Q: The target is a bacterial acylphosphatase: MKEKESIRKHILVSGRVQGVGFRYRTYYLAQNLGLTGWVQNLDDGRVEMELQGDEADMNQLFRRLEQNSFIDITDCVVKQIPTERESSFHVR

The starting design is an 85-residue minibinder: SKELEESKEEIEEMEELVRLAKDDPEEFKNIYRDIKVLVKKYKRILKKLPKSEETEELKKALDYTYKEAKKILKKARRELRRRRQ

This is the structural model for those sequences.
């Protein structure tokens, strides 16, 4: 059995990512993929999030977000950070 | 069919987005606007698709999506009007 290893990422997302349901779509996908963390809008127009779980599931989350016709991701700043004890995903 | 199952998944996502954003008025308005755009898009595609055996399953799936998205939009519009009161 392959032991899954959780990682945690801090992600800043740029583009047409506010006012297009990005936070709630992220929540929906994170719930379905078993990712924990949070997402919020920043005053500068970016979306800030932390994702924890399987990296392949994080990649799937972004693939699904990018398939949406109203979202346009132009840049991401990604940093791996220490994991936390966490059981849910939140929209802030 | 595969097309119809994909349509049902899309409708489920719309329903969840509307439910999840109920307590976030700004995002609720944005989600409402997006669904309205999609309903208009589906209506136009349905009018343009020819009647043939090749398009039958796609037309059924789009018709389902259009009708269900309209129901979601109607409920969301009522929620927006209730909040304005």
């Amino acid at each position: 059995m392959k032991e899954k290893e959780s990682i945690r990422k801090h992600i800043l997302v740029s583009g047409r990512v506010q006012g297009v349901g990005f936070r709630y779509r992220t929540y929906y996908l994170a719930q379905n993929l078993g990712l924990t963390g949070w997402v919020q809008n920043l005053d500068d127009g970016r979306v800030e999030m932390e994702l924890q779980g399987d990296e392949a599931d994080m990649n799937q989350l972004f693939r699904r977000l990018e398939q949406n016709s109203f979202i346009d991701i132009t840049d991401c700043v990604v940093k791996q950070i220490p994991t936390e004890r966490e059981s849910s995903f939140h929209v802030r | 069919s595969k097309e119809l199952e994909e349509s049902k998944e899309e409708i489920e996502e719309m329903e969840e987005l509307v439910r999840l954003a109920k307590d976030d008025p700004e995002e609720f308005k944005n989600i409402y606007r997006d669904i309205k755009v999609l309903v208009k898009k589906y209506k136009r595609i349905l009018k343009k698709l020819p009647k043939s055996e090749e398009t039958e399953e796609l037309k059924k799936a789009l018709d389902y999506t259009y009708k269900e998205a309209k129901k979601i939009l109607k409920k969301a519009r009522r929620e927006l009007r209730r909040r304005r009161q």

Where do they meet?

A: All structures and binding outcomes here are computed, with no experimental measurements behind them. The binder's first helix lies against target Tyr24, Arg25, Tyr27 and Tyr28. The following loop and second helix meet target Arg23 and Tyr24, then the target's loop residues Gly19 and Phe70.

Q: Call the best design so far the baseline. How does the binder mutation D34T stack up against it?

A: Behind it, as predicted. Asp34, in the second helix, rests against target Phe70. With threonine the binder cannot be placed reliably, so the cause is uncertain. Asp34 stays.

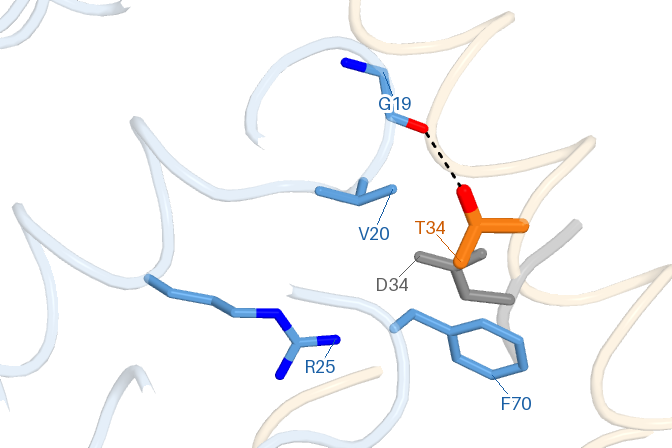
D34T near target Gly19, Val20, Arg25 and Phe70, with the old side chain gray, the new one orange and target residues blue. These views use one predicted model apiece and draw its polar contacts as dashes; only those that persist from model to model count as bonds in the text.

Q: Is E10F predicted to be an improvement?

A: No, a step backward, so it is dropped. Glu10, in the first helix, has no steady target contact here, and the phenylalanine variant has no dependable docking position. The contacts don't explain the loss.

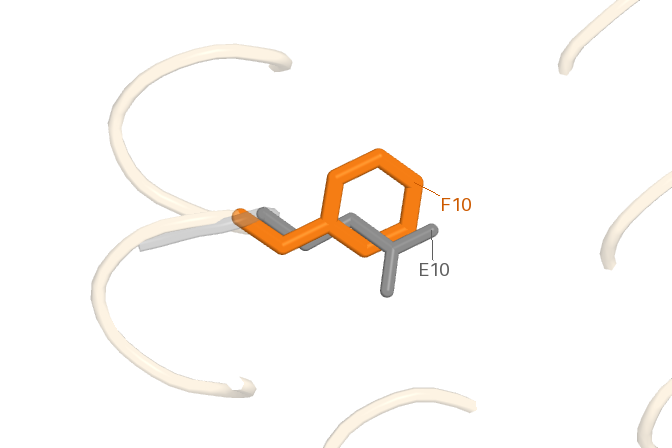
E10F laid onto the baseline pose, with no target residue close enough to draw.

Q: Would D24W be preferred over the baseline?

A: No, the baseline is predicted to bind better and stays. Binder loop residue Asp24 forms a salt bridge with target Arg23, and both touches and hydrogen-bonds to target Tyr24. Tryptophan leaves the binding mode uncertain, perhaps because it replaces a small, complementary charge with bulk.

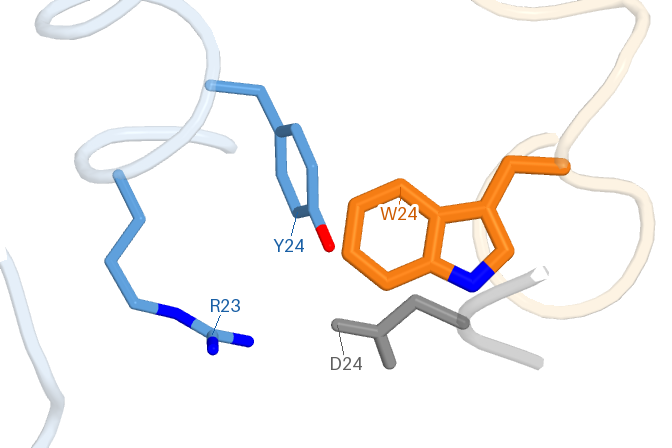
D24W laid onto the baseline pose beside target Arg23 and Tyr24.

Q: Before I put N30S on the order sheet, does it hurt binding?

A: No, it is predicted to help. Asn30, in the second helix, touches target Gly19, whereas serine touches target Val20 and hydrogen-bonds to its backbone. Binder Glu27 gains backbone hydrogen bonds to both residues, though binder Leu38 loses contact with target Phe70. The smaller side chain may let this design settle against the loop. N30S joins the baseline.

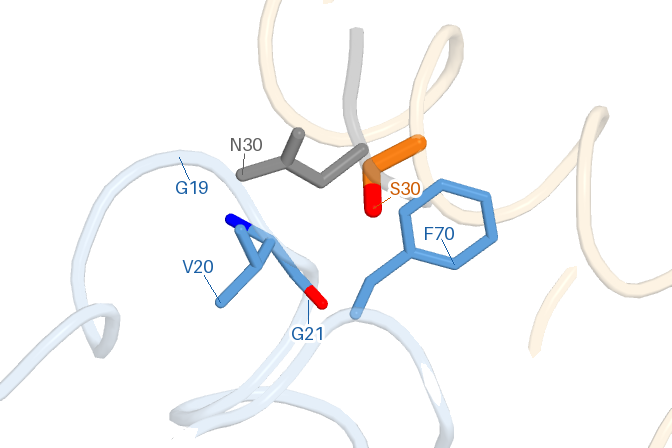
N30S near target Gly19, Val20 and Gly21, with the old binder laid onto the new pose.

Q: Does E27H make this a weaker binder?

A: Yes, far weaker in the prediction. Glu27, in the second helix, hydrogen-bonds to the backbone of target Gly19, Val20 and Gly21 and pairs with target Arg23. Histidine yields no trustworthy placement, probably because it cannot replace a carboxylate serving both roles. Glu27 stays.

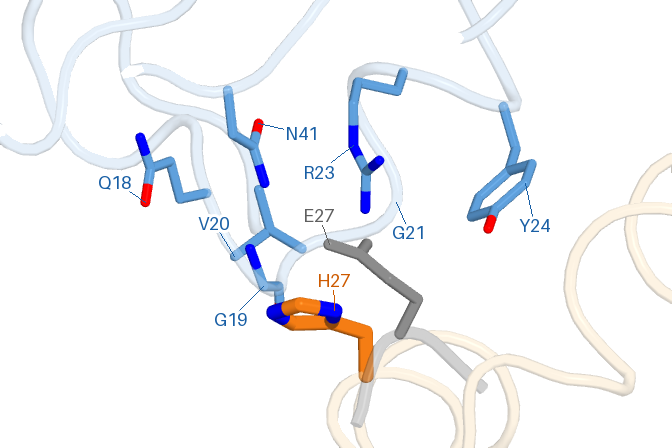
E27H laid onto the baseline pose near target Gly19, Val20, Gly21, Arg23 and Tyr24.

Q: Would you expect D34P to help engage the target?

A: No, it should hinder engagement severely. In this baseline, Asp34 has a salt bridge to target Arg25 and a hydrogen bond to target Asn68, besides touching Phe70. Proline's side chain can make neither bond and may distort the helix. The variant's placement is unresolved, and it is set aside.

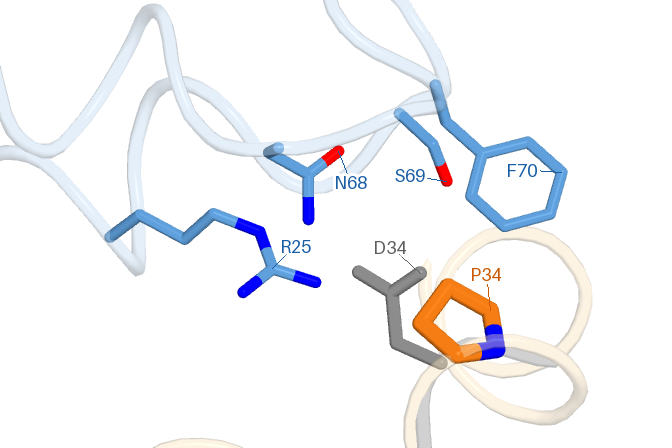
D34P laid onto the baseline pose near target Arg25, Asn68 and Phe70.

Q: How does D24R compare with the baseline?

A: Far behind on predicted binding, with no reliable bound arrangement. Arginine would turn Asp24's attraction to target Arg23 into repulsion and might disturb the hydrogen bond to target Tyr24. Asp24 is kept.

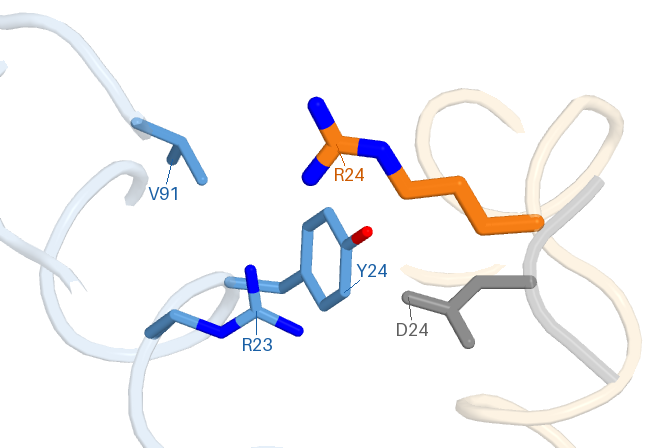
D24R laid onto the baseline pose near target Arg23, Tyr24 and Val91.

Q: Is D34Q an improvement?

A: Yes, a predicted improvement. Glutamine gives up aspartate's salt bridge to target Arg25 and bond to Asn68, but hydrogen-bonds to Arg25 and the target's Val20 backbone while still touching Phe70. Binder Ser30 loses its own bond to Val20. The longer amide, both donor and acceptor, seems suited to spanning this gap. D34Q is carried forward.

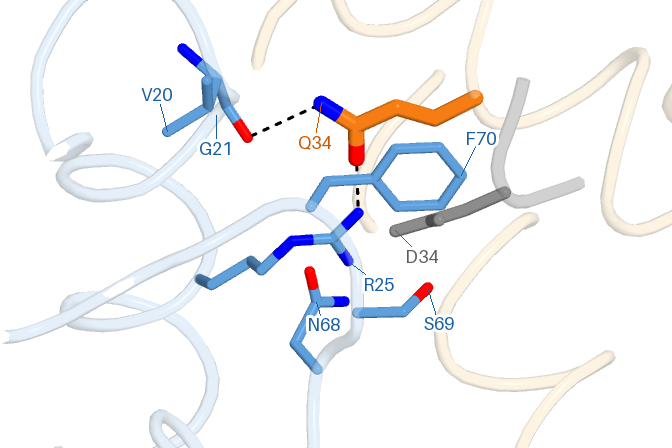
D34Q among target Val20, Arg25, Asn68 and Phe70.

Q: Would Q34S then be preferred?

A: No, the baseline is expected to bind far better. Serine only grazes target Arg25 and Phe70 and makes neither of glutamine's hydrogen bonds, probably because it is too short. Binder Glu27 also loses contacts along the target's Gly19 to Gly21 loop. Gln34 stays.

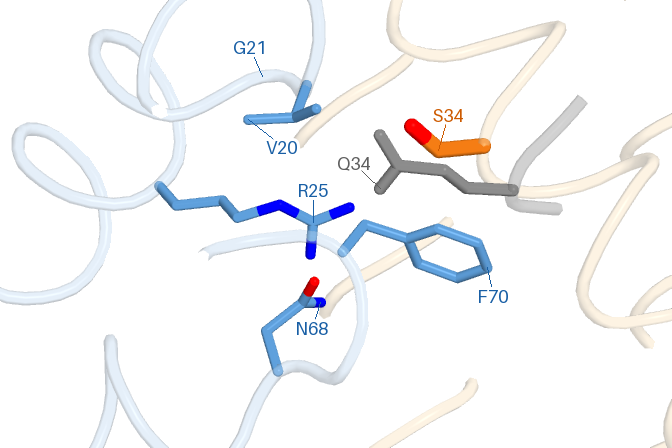
Q34S near target Val20, Gly21, Arg25 and Phe70.

Q: Does L20V hurt binding?

A: No, it is predicted to be essentially neutral. Leu20, in the first helix, lies against target Tyr27, and valine touches both Tyr24 and Tyr27. Either hydrophobic side chain appears adequate on this aromatic surface. Without a gain, the baseline keeps leucine.

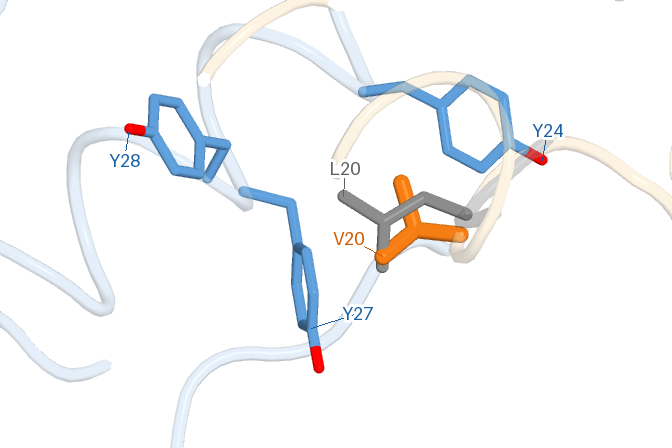
L20V beside target Tyr24, Tyr27 and Tyr28.

Q: Does E16G make the binder weaker?

A: No, stronger, according to the prediction. Glu16, in the first helix, leans on target Tyr28, which glycine hardly reaches. Binder Leu20 now meets Tyr28 and binder Ile31 meets target Tyr24, while Glu27 loses contacts with target Gly19 and Val20. Glycine usually destabilizes helices, but removing the side chain may allow better hydrophobic packing nearby. E16G enters the baseline.

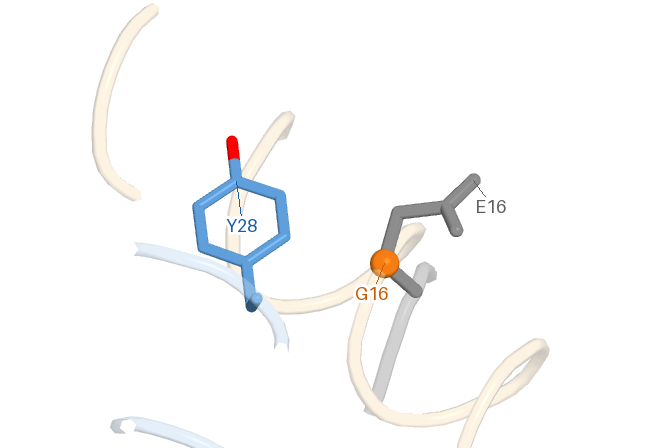
E16G beside target Tyr28.

Q: Would you expect E27H to help on this baseline?

A: No, it should greatly hinder binding. Histidine touches and hydrogen-bonds to target Arg23, but lacks glutamate's salt bridge, its bond to the target's Gly21 backbone and its contact with Tyr24. Binder Asp24 also loses its salt bridge to Arg23, and Ile31 leaves target Tyr24. Both histidine rounds suggest the negative charge matters, and Glu27 stays.

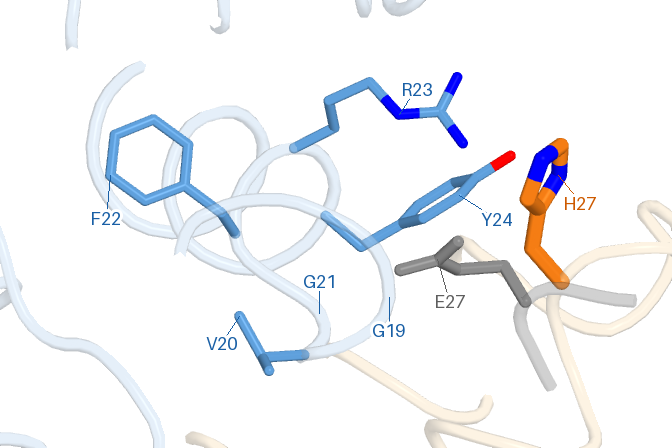
E27H near target Gly21, Arg23 and Tyr24.

Q: How does L17K stack up?

A: Far behind the baseline in the prediction. Leu17, in the first helix, nestles against target Tyr24 and Arg25. Lysine gives no convincing complex, plausibly because it trades hydrophobic packing for a positive charge beside an arginine. Leu17 is retained.

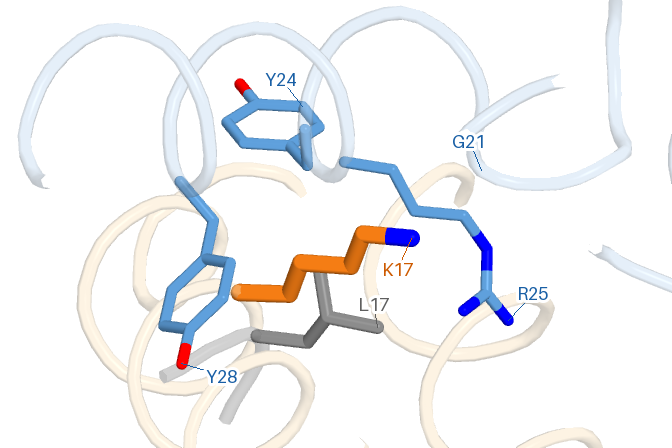
L17K laid onto the baseline pose near target Tyr24, Arg25 and Tyr28.

Q: Is E10L predicted to improve on the baseline?

A: No, it is a large step backward. Glu10 now forms a salt bridge with target Arg64. Leucine makes no lasting contact, and binder Glu13 loses its own bridge to Arg64. Charge pairing may matter here, though phenylalanine also fares worse in a design without that Glu10 bridge, so it is unlikely to be the whole explanation. Glu10 stays.

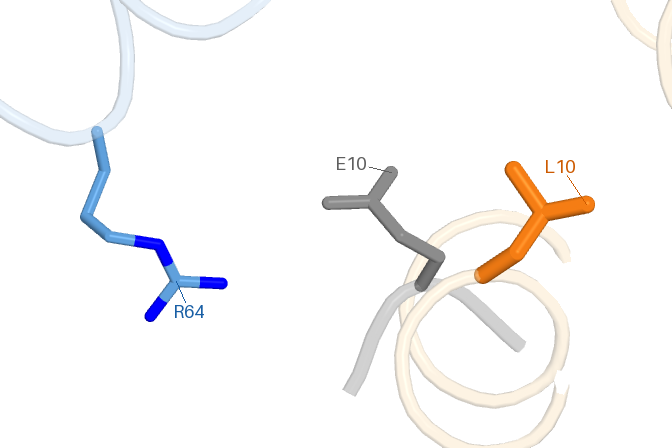
E10L beside target Arg64.

Q: Would S30N, restoring the starting residue, be preferred?

A: Yes, it is predicted to bind better and becomes the baseline. Serine here hydrogen-bonds to the backbone of target Gly19, whereas asparagine simply rests against that residue. Binder Glu13 gains packing against target Arg25, and binder Asp24 loses its salt bridge to target Arg23. These contacts don't clearly explain the gain. The preference at position 30 apparently depends on context, which now includes Gln34 and Gly16.

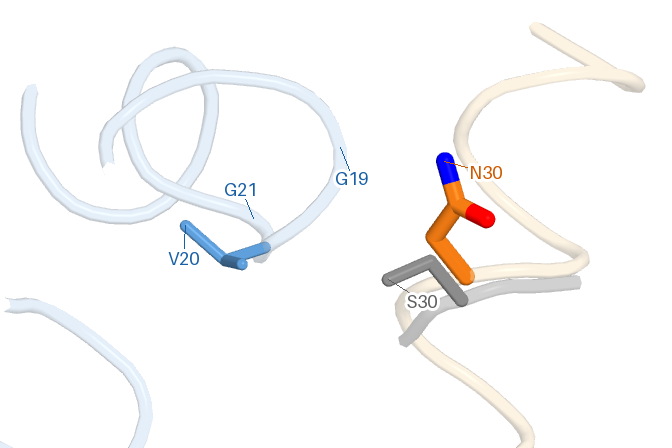
S30N beside target Gly19, Val20 and Gly21.

Q: Would ordering Q34W cost any binding?

A: Yes, predicted binding suffers badly, and where the binder sits becomes unclear. Tryptophan is probably too bulky for this space and unable to reproduce glutamine's hydrogen bonds to target Val20 and Arg25. Gln34 remains.

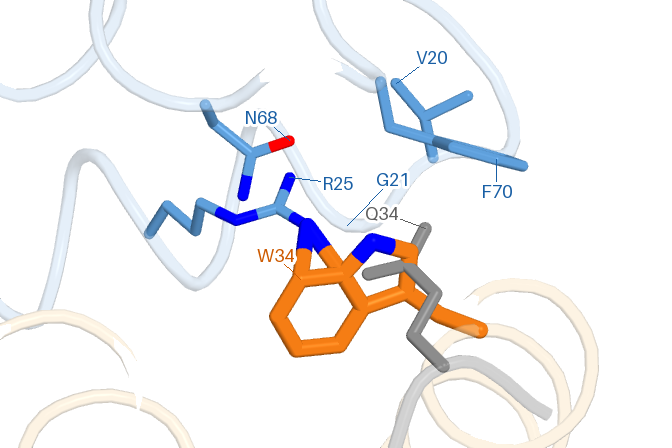
Q34W among target Val20, Arg25, Asn68 and Phe70.

Q: Does L38Y weaken the binder?

A: Yes, its computed binding is much weaker. Leu38, in the second helix, contacts target Phe70, and so does tyrosine. Binder Ile31 loses touch with target Tyr24, hinting that the larger ring shifts the helix, but the contacts hardly account for so large a drop. Leu38 stays.

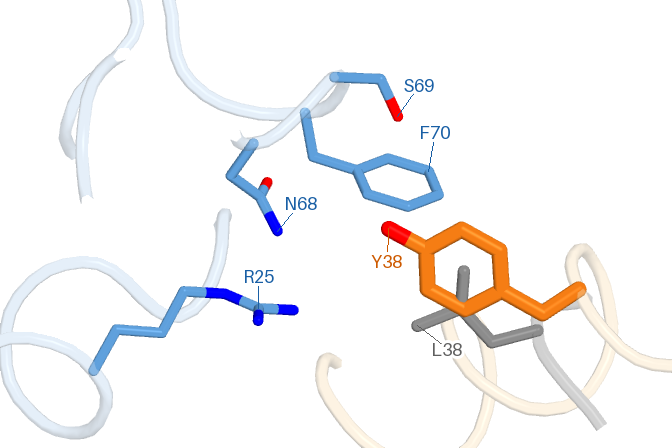
L38Y near target Arg25, Asn68, Ser69 and Phe70.

Q: Which design comes out best overall?

A: The one carrying E16G and D34Q, with position 30 back at asparagine. It is predicted to bind far better than the start, with a confidently modelled interface.

Its sequence is: SKELEESKEEIEEMEGLVRLAKDDPEEFKNIYRQIKVLVKKYKRILKKLPKSEETEELKKALDYTYKEAKKILKKARRELRRRRQ

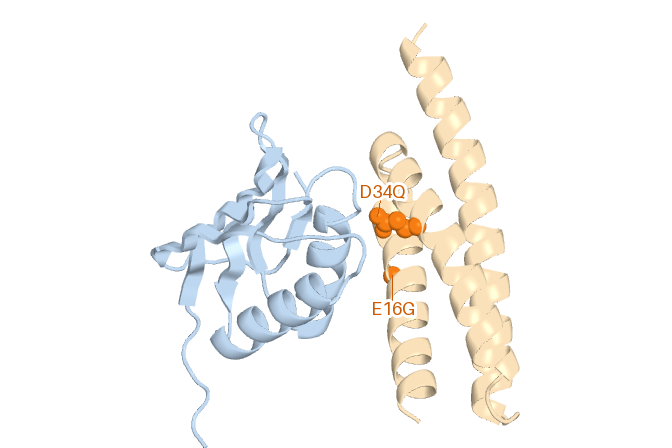
The final complex, with the target pale blue, the binder pale orange and the changed positions, E16G and D34Q, as orange spheres.

Q: What does this target want from a binder?

A: The predictions favor acidic residues facing its arginines and aliphatic residues covering its aromatic rings. Binder Glu27 pairs with target Arg23 and bonds to the Gly21 backbone, binder Glu13 pairs with target Arg25 and Arg64, and binder Asp24 hydrogen-bonds to target Tyr24. Glutamate is also preferred at binder position 10, even without a steady contact in the final complex.

Binder Leu17, Ala21 and Ile31 surround target Tyr24. Binder Leu20, where valine does about as well in an earlier baseline, covers target Tyr27 and Tyr28, while binder Val37 and Leu38 cover target Phe70. The roles of binder positions 13, 21, 31 and 37 rest on modelled contacts alone.

At binder position 34, the predictions favor glutamine, which links the target's Val20 backbone to Arg25. They prefer glycine to glutamate at 16, and asparagine to serine at 30 once those two are in place. They disfavor replacing the acids at 10, 24 or 27, putting lysine at 17 or tyrosine at 38, and using threonine, proline, serine or tryptophan at 34.